Redesigning a minibinder against electron transfer flavoprotein subunit beta

The target, from Bacteria division WOR-3: MKIAVCLKQVPSTETKVRINTQDGRVDLSEVEWVINPYDEYAIETALRLREAHPGTTVTAVTYGPERARTALKTALAMGCDEAAHVCDEAAADAGWLDRGRVLAAALTGQGPFELVLCGKQAVDDDLAAVPQALARFLDWPHVAVVPAVELDAEAGQVTCRREVEGATEIVKVPLPCLVTIQKGAYEPRYPTLKGMMAAKRKEIPVLAPGDADRAPTPEVIAETLPPGRKPGRRLEGEPAEAAGELVRLLTEDAKVL

The starting 63-residue minibinder: MKAKDVIANGRFKAELTEDGKKIILTDINGDTMTLDLKSKVEPNKEVYLDDDLADLIKIRLRE

Co-folded model of the target and the binder:
Amino acid sequence: MKIAVCLKQVPSTETKVRINTQDGRVDLSEVEWVINPYDEYAIETALRLREAHPGTTVTAVTYGPERARTALKTALAMGCDEAAHVCDEAAADAGWLDRGRVLAAALTGQGPFELVLCGKQAVDDDLAAVPQALARFLDWPHVAVVPAVELDAEAGQVTCRREVEGATEIVKVPLPCLVTIQKGAYEPRYPTLKGMMAAKRKEIPVLAPGDADRAPTPEVIAETLPPGRKPGRRLEGEPAEAAGELVRLLTEDAKVL
Amino acid sequence: MKAKDVIANGRFKAELTEDGKKIILTDINGDTMTLDLKSKVEPNKEVYLDDDLADLIKIRLRE
Repeated sequence: MKIAVCLKQVPSTETKVRINTQDGRVDLSEVEWVINPYDEYAIETALRLREAHPGTTVTAVTYGPERARTALKTALAMGCDEAAHVCDEAAADAGWLDRGRVLAAALTGQGPFELVLCGKQAVDDDLAAVPQALARFLDWPHVAVVPAVELDAEAGQVTCRREVEGATEIVKVPLPCLVTIQKGAYEPRYPTLKGMMAAKRKEIPVLAPGDADRAPTPEVIAETLPPGRKPGRRLEGEPAEAAGELVRLLTEDAKVL
Repeated sequence: MKAKDVIANGRFKAELTEDGKKIILTDINGDTMTLDLKSKVEPNKEVYLDDDLADLIKIRLRE
């Protein structure tokens, strides 16, 4: 079985945002870049599923600029088998819909995957929009905000358990499917020296986003907003605060409709 | 002068070799690795590794 984990490199939540006094833009030179913490829980979930199901492989995938390669190396050092990088400097400015489209095309080209795991949201975006868009572009069932996943490879399904208002909800979903992981039963494992040496020897294929862009269905865009009615909004900077503001604005526009 | 902590989260124990040219790392499992330095180690400065692993580990000498 092939499992993919989508991860995003984000600024550390303890990074102080500074403005360059000469041009008024956000100064990124002292930013610490990390794997989105929610995505670390998705990685750990995938690794535990592999341990429980012999013959399973875990592939870490990201859409990001060249610097995001280090996040993939960290995932390999945690124990992922493979990685793939859709490398694009424009990814830092990409919205959640475009990210979902690019990731879906990449997963289709690198597949077939039977299970895709994501963190429930990025720390720079509290709306969890990327996994939802990804599932729609893949045309796969999606189970959100799950602390634990059980895989029944023989039955071709997953069982997800989540807590809702004093009860446990059990959801069974056929493969292929996408599941978003919240902070769950297990803390993410740390990279080991042995894992880091293994990661050093592994190749990370670099994919062009142009090929990824050729897979998306156009119907998703037509269902969201009328074209041309919203003049471009300028968002300053692209660190965590700017990404969060973009998602918030899109949500408010949808309410007005 | 000895480097003890790794900036990335304090999970590695770090020791400078007697010749000052290498760092010995020990992980939580007790496994060890010896890495080359690019330059002499200086107090309160980042340690620069001569190894592809420099992308994954930052080391700073103890204050």

The site centers on a target helix bearing L193, M196, M197 and K200. Binder residues F12, L25, M33, L53, L56 and I57 cover its hydrophobic side chains. Binder D27 hydrogen-bonds to the backbone of target L193, and binder R11 to target Y190 in the adjoining loop.

All structures and binding outcomes here come from computation, not measurement. Each round mutates the current lead, the best binder so far.

1. Problem: What does the loop mutation R11G do to the starting design? Solution: It is predicted to strengthen binding. Arginine lies against target Y190 and hydrogen-bonds to it, whereas glycine only grazes it, and binder L56 gains contact with target K200. A smaller, more flexible residue may let the binder settle better. This variant becomes the current lead.

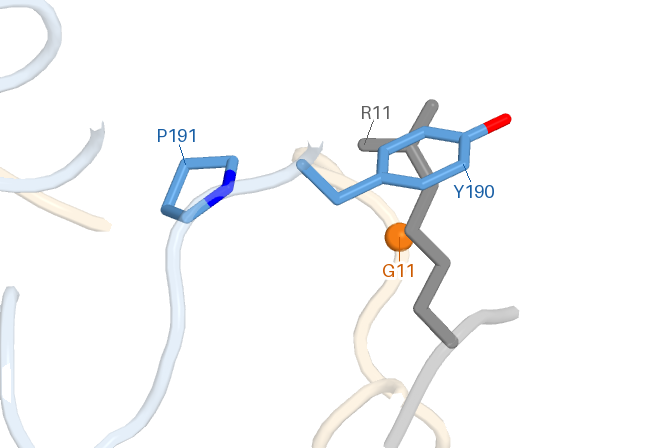
R11G beside target Y190 and P191, with the old side chain gray, the new one orange and target residues blue. Only one of the repeated predictions is pictured each time, with dashes for its possible hydrogen bonds; only those that persist from model to model count as bonds in the text.

2. Problem: How do L25M in strand 3 and L53D in the helix fare together? Solution: Predicted affinity decreases. Binder L25 rests on target L193, and binder L53 brushes target M196 and K200, but the variant cannot be placed reliably. A carboxylate may suit this greasy patch poorly, though either mutation could be responsible. Neither is kept.

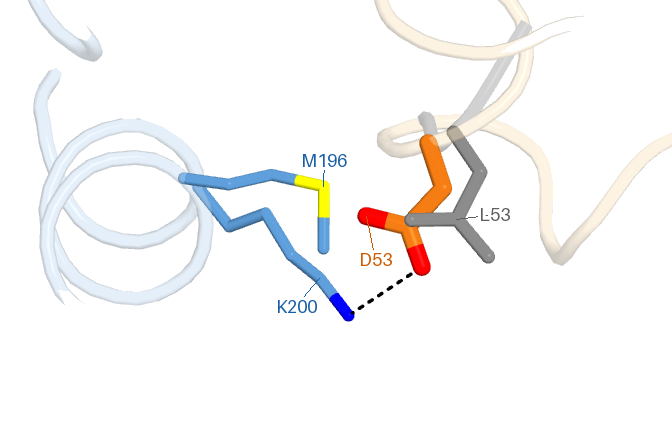
L53D with target M196 and K200.

3. Problem: What follows from F12Q in a loop and D52N in the helix? Solution: Predicted binding is weaker, so the lead stands. Binder F12 covers target P191, T192 and L193, while binder D52 meets target K200. The variant's position is uncertain, perhaps because it loses both a hydrophobic ring and a negative charge near lysine.

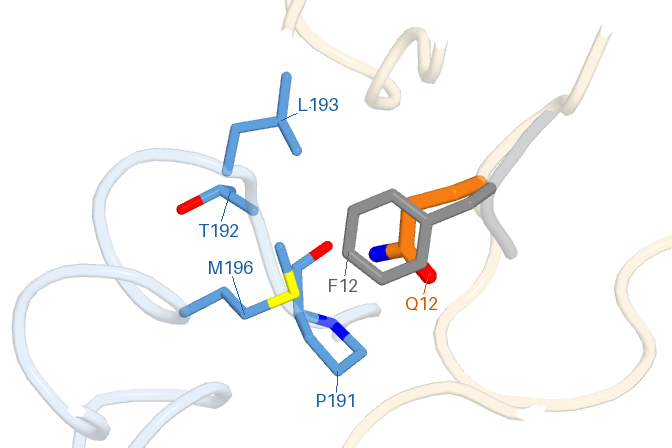
F12Q laid onto the earlier pose, near target P191, T192, L193 and M196.

4. Problem: What happens with N9G in a loop, D27G in strand 3 and D31N in strand 4? Solution: They are predicted to diminish binding greatly, and are dropped. No dependable binding mode emerges. Binder N9 and D31 make only glancing contacts in the lead, so the likeliest cost is removing the hydrogen bond from binder D27 to the backbone of target L193.

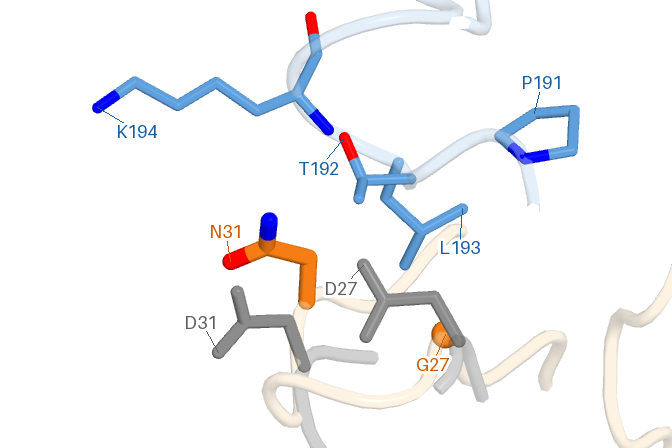
D27G and D31N overlaid on the earlier pose, beside target P191 through K194.

5. Problem: How does the helix respond to L53K alone? Solution: Predicted affinity decreases, and leucine stays. Leucine lightly touches target M196 and K200, while lysine finds no lasting partner. The binder shifts, bringing its L49 onto target M196 but pulling its L25 off target L193 and its D52 and L56 off target K200. A charge seems unwelcome beside this methionine.

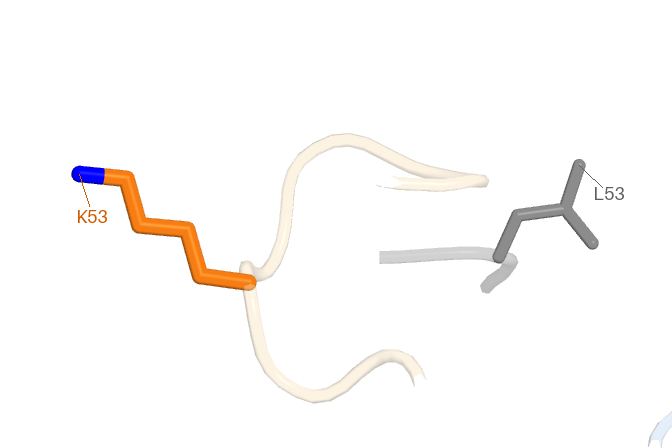
L53K, with the old binder laid onto the new pose and no target residue near enough to draw.

6. Problem: What is the effect of G11E in the loop with L53G in the helix? Solution: Predicted binding is much weaker, and the lead is unchanged. Light contacts with target Y190, M196 and K200 give way to an uncertain arrangement. Glycine may destabilize the helix, or glutamate may crowd the loop.

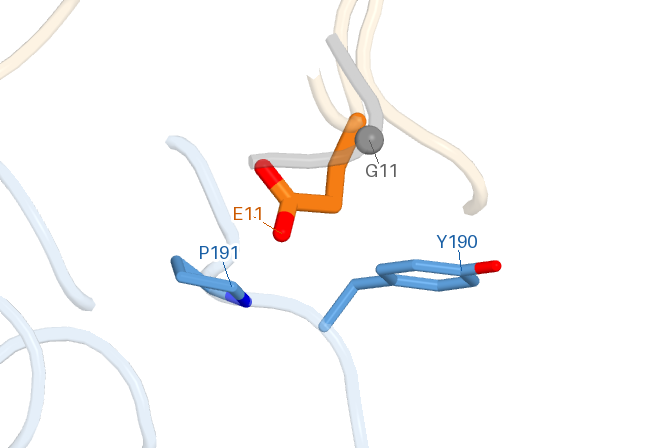
G11E near target Y190 and P191.

7. Problem: What comes of the loop mutations G11K, F12A and K58M? Solution: Predicted affinity decreases sharply, and all are discarded. The variant has no trustworthy fit. In the lead, binder G11 and K58 contribute little contact, so losing the F12 ring from target P191, T192 and L193 is a plausible cause, though not an isolated one.

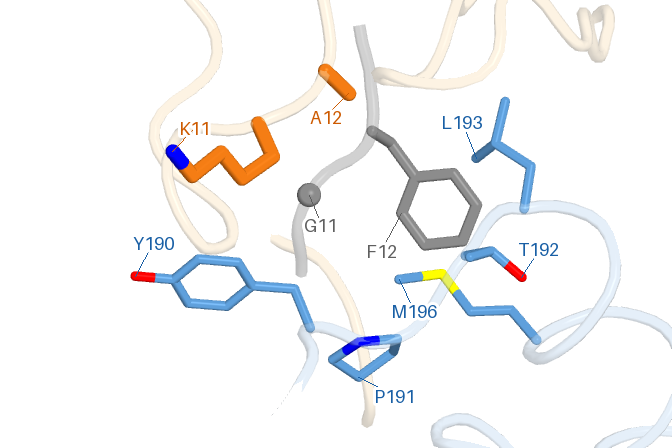
F12A and G11K with target Y190 through L193 and M196.

8. Problem: How does L25R in strand 3 combine with D52N and D55L in the helix? Solution: The set is predicted to weaken binding severely and is not kept. The original residues meet target L193, K200 and T70, respectively, but their replacements cannot be located with confidence. Putting arginine against leucine, or removing acids near target lysines, could each be costly.

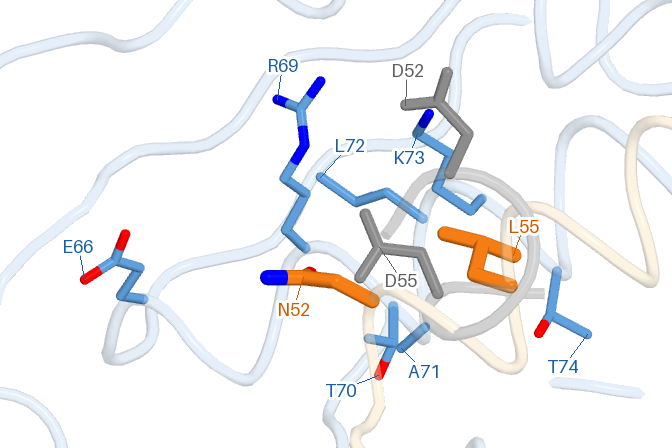
D55L and D52N superimposed on the earlier pose, near target T70, K73 and T74.

9. Problem: What do G10Q in a loop and L56M in the helix do? Solution: They are predicted to boost binding, and both join the lead. Glutamine rests on target P191, which glycine only skims. Methionine keeps leucine's contacts with target K73 and M196 but loses target K200. Binder N9 gains a hydrogen bond to target E32, and binder D55 a salt bridge to target K73, so some benefit may be indirect.

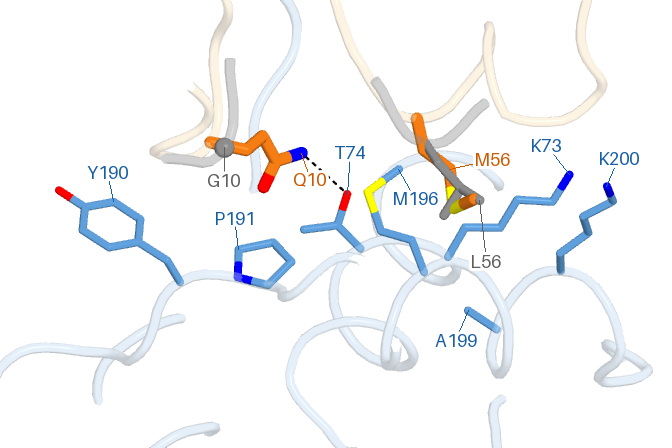
L56M and G10Q among target K73, Y190, P191, M196 and K200.

10. Problem: How do the loop mutations I28R, E46K and K58T fare? Solution: Predicted affinity increases, and all are carried forward. Arginine lies against target Y190, as isoleucine does. The other two positions previously have no steady partner. Now lysine hydrogen-bonds to the backbones of target S29 and V31, its own backbone bonds to target E30, and threonine touches target E32. Binder R60 also forms a salt bridge with target E30. Replacing an acid with a base probably suits this acidic loop.

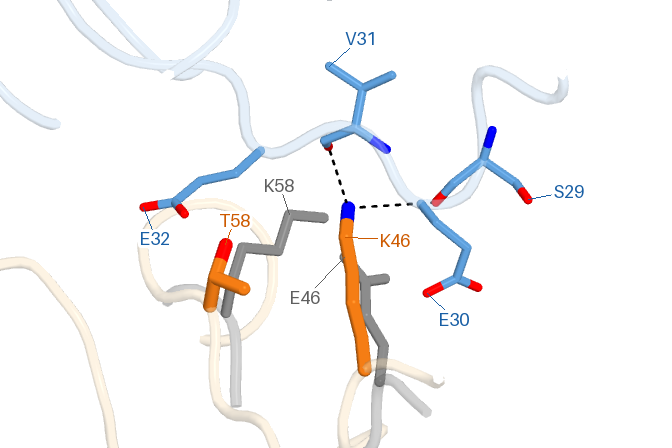
E46K and K58T beside target S29 through E32.

11. Problem: What happens with L25F and D27N in strand 3, plus L53I in the helix? Solution: Predicted binding is far weaker, so the lead holds. The variant lacks a reliable placement. Binder L25 and D27 both adjoin target L193, where phenylalanine may be too bulky and asparagine a poorer partner for the backbone. The effect of isoleucine, replacing leucine on target M196, M197 and K200, cannot be separated here.

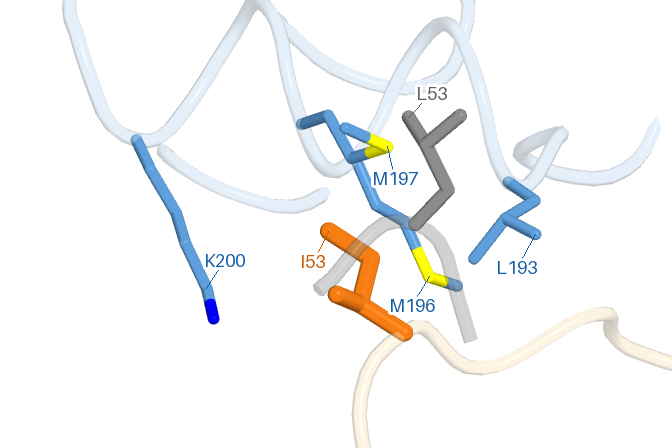
L53I with target L193, M196, M197 and K200.

12. Problem: What results from Q10F in a loop and R60Y in strand 5? Solution: Predicted affinity is essentially unchanged, and the lead is retained. Phenylalanine reaches beyond target P191 to target T74 and M196. Tyrosine forfeits arginine's salt bridge and hydrogen bond to target E30, and binder T58 replaces N9 in hydrogen-bonding to target E32. Gains and losses may cancel.

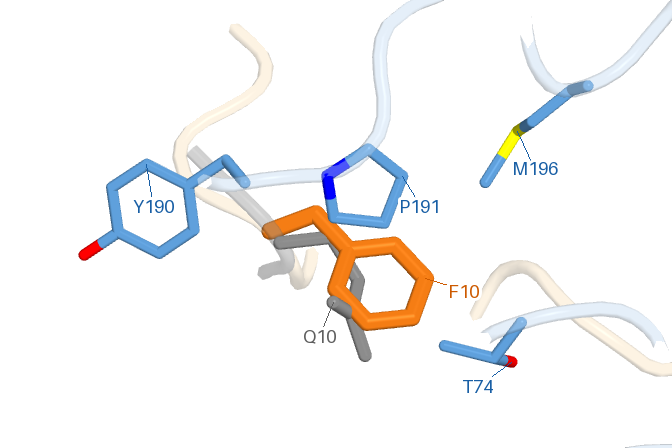
Q10F among target T74, Y190, P191 and M196.

13. Problem: What if R60Y comes with D55A in the helix instead? Solution: This pair is predicted to diminish binding and is set aside. Tyrosine again loses target E30, as does the backbone hydrogen bond from binder K46. Alanine still grazes target T70 but no longer target K73. Both mutations remove a charge near an opposite one, which may explain the decline.

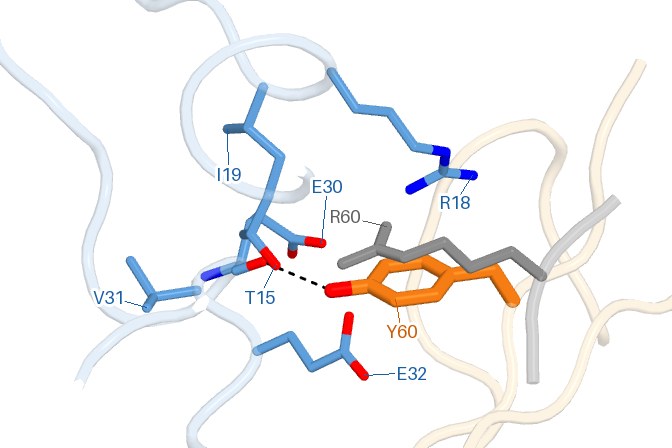
R60Y near target R18, E30, V31 and E32.

14. Problem: How do G11W in the loop and D52E in the helix affect the design? Solution: Predicted binding is weaker, and neither is adopted. Tryptophan spreads over target T74, Y190 and P191, and glutamate meets target K200 more fully than aspartate. However, binder Q10 and F12 both lose their packing against target P191. The large ring may gain its contacts by displacing its neighbors.

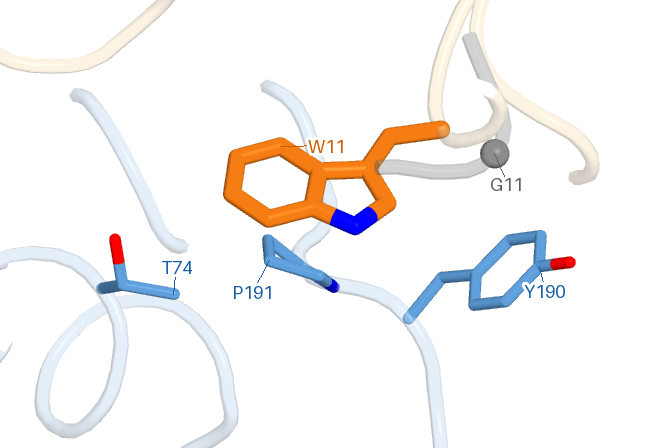
G11W with target T74, Y190 and P191.

15. Problem: What does V41P in a loop do alongside L53I in the helix? Solution: Predicted binding is stronger, giving a new lead. Binder position 41 has no steady target contact either way. Isoleucine keeps target M196 and M197 but loses target K200. Meanwhile, binder D55 settles against target K73, and binder I57 leaves target M196. These contacts do not clearly explain the gain, but the result suggests that round 11 suffers mainly from its strand mutations.

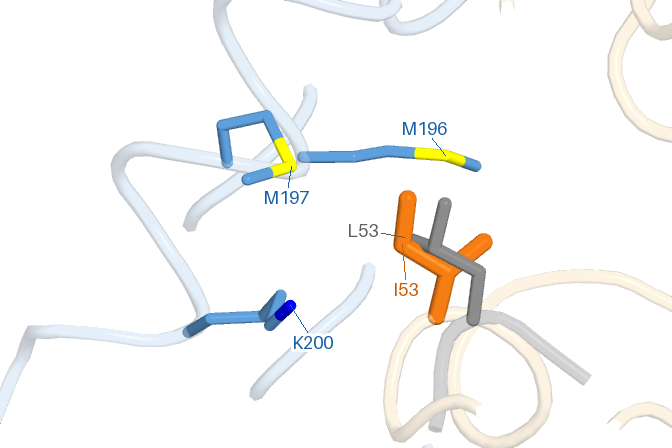
L53I beside target M196, M197 and K200.

16. Problem: What follows from F12L and N44G in loops, with L61V in strand 5? Solution: They are predicted to strengthen binding and enter the lead. Phenylalanine spans target P191, T192, L193 and M196, whereas leucine keeps only target L193. Binder G44 and V61 have no steady partners. The benefit may come from a resettled interface, in which binder L25 meets target L193, binder M56 meets target K200, and binder D31 forms a salt bridge with target K194.

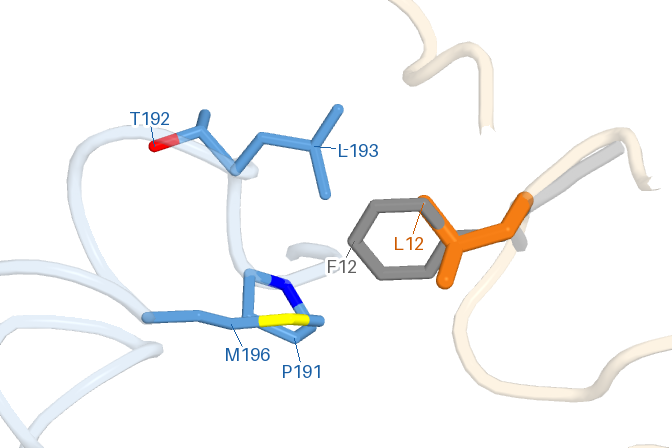
F12L with target P191, T192, L193 and M196.

17. Problem: What is the effect of D27E in strand 3 and R28D in the next loop? Solution: Predicted affinity decreases steeply, and the lead stands. Glutamate preserves aspartate's contacts, including the bond to the backbone of target L193. However, binder position 28 loses target Y190, and the bridge from binder D31 to target K194 disappears. Aspartate may be too short and polar to cover the tyrosine, though D27E could also contribute.

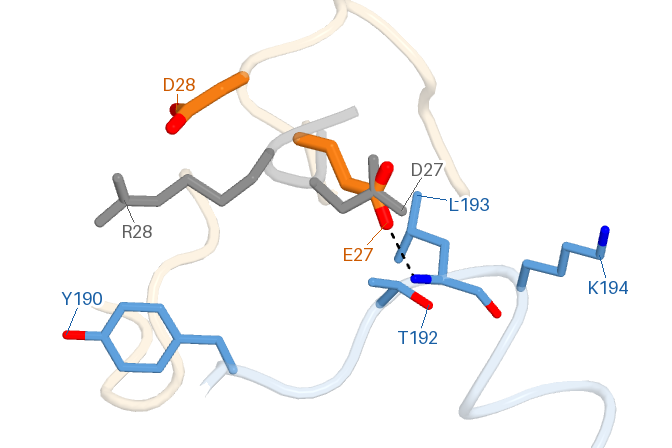
D27E and R28D near target Y190, T192, L193 and K194.

The best design overall comes from round 16, and its predicted binding is far stronger than that of the start.

Its sequence: MKAKDVIANQGLKAELTEDGKKIILTDRNGDTMTLDLKSKPEPGKKVYLDDDIADMITIRVRE

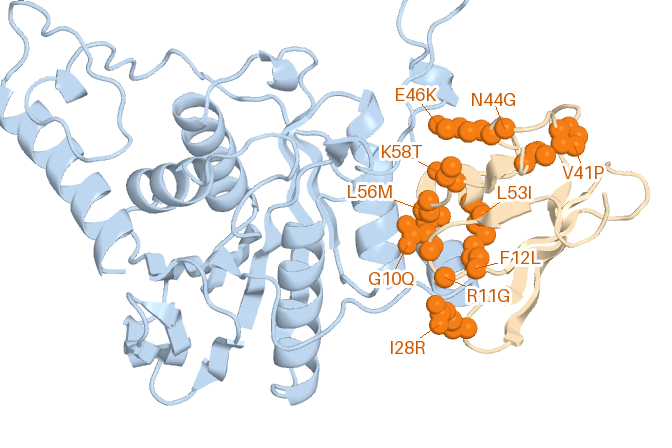
The final complex, with the target pale blue, the binder pale orange and side chains that differ from the start as orange spheres.

The predictions favor a hydrophobic center over target L193, M196 and M197, supplied by binder L12, L25, M33, I53, M56 and I57. Beside it, they favor aspartate at binder position 27 to bond to the backbone of target L193, glycine at 11, and a side chain at 28 with enough nonpolar surface to lie against target Y190. Binder Q10 covers target P191 and M196.

Around the rim, the predictions favor complementary polar groups. Binder K46 and R60 engage target E30, and binder N9 and T58 meet target E32. Binder D31, D51 and D55 pair with target K194, K200 and K73, respectively.

The predictions disfavor charge or glycine at binder position 53, glutamine or alanine at 12, long or bulky residues at 11, aspartate at 28, and the tested replacements for L25 and D27. Only R11G and L53K are tested alone, so the other preferences are inferred from combined mutations.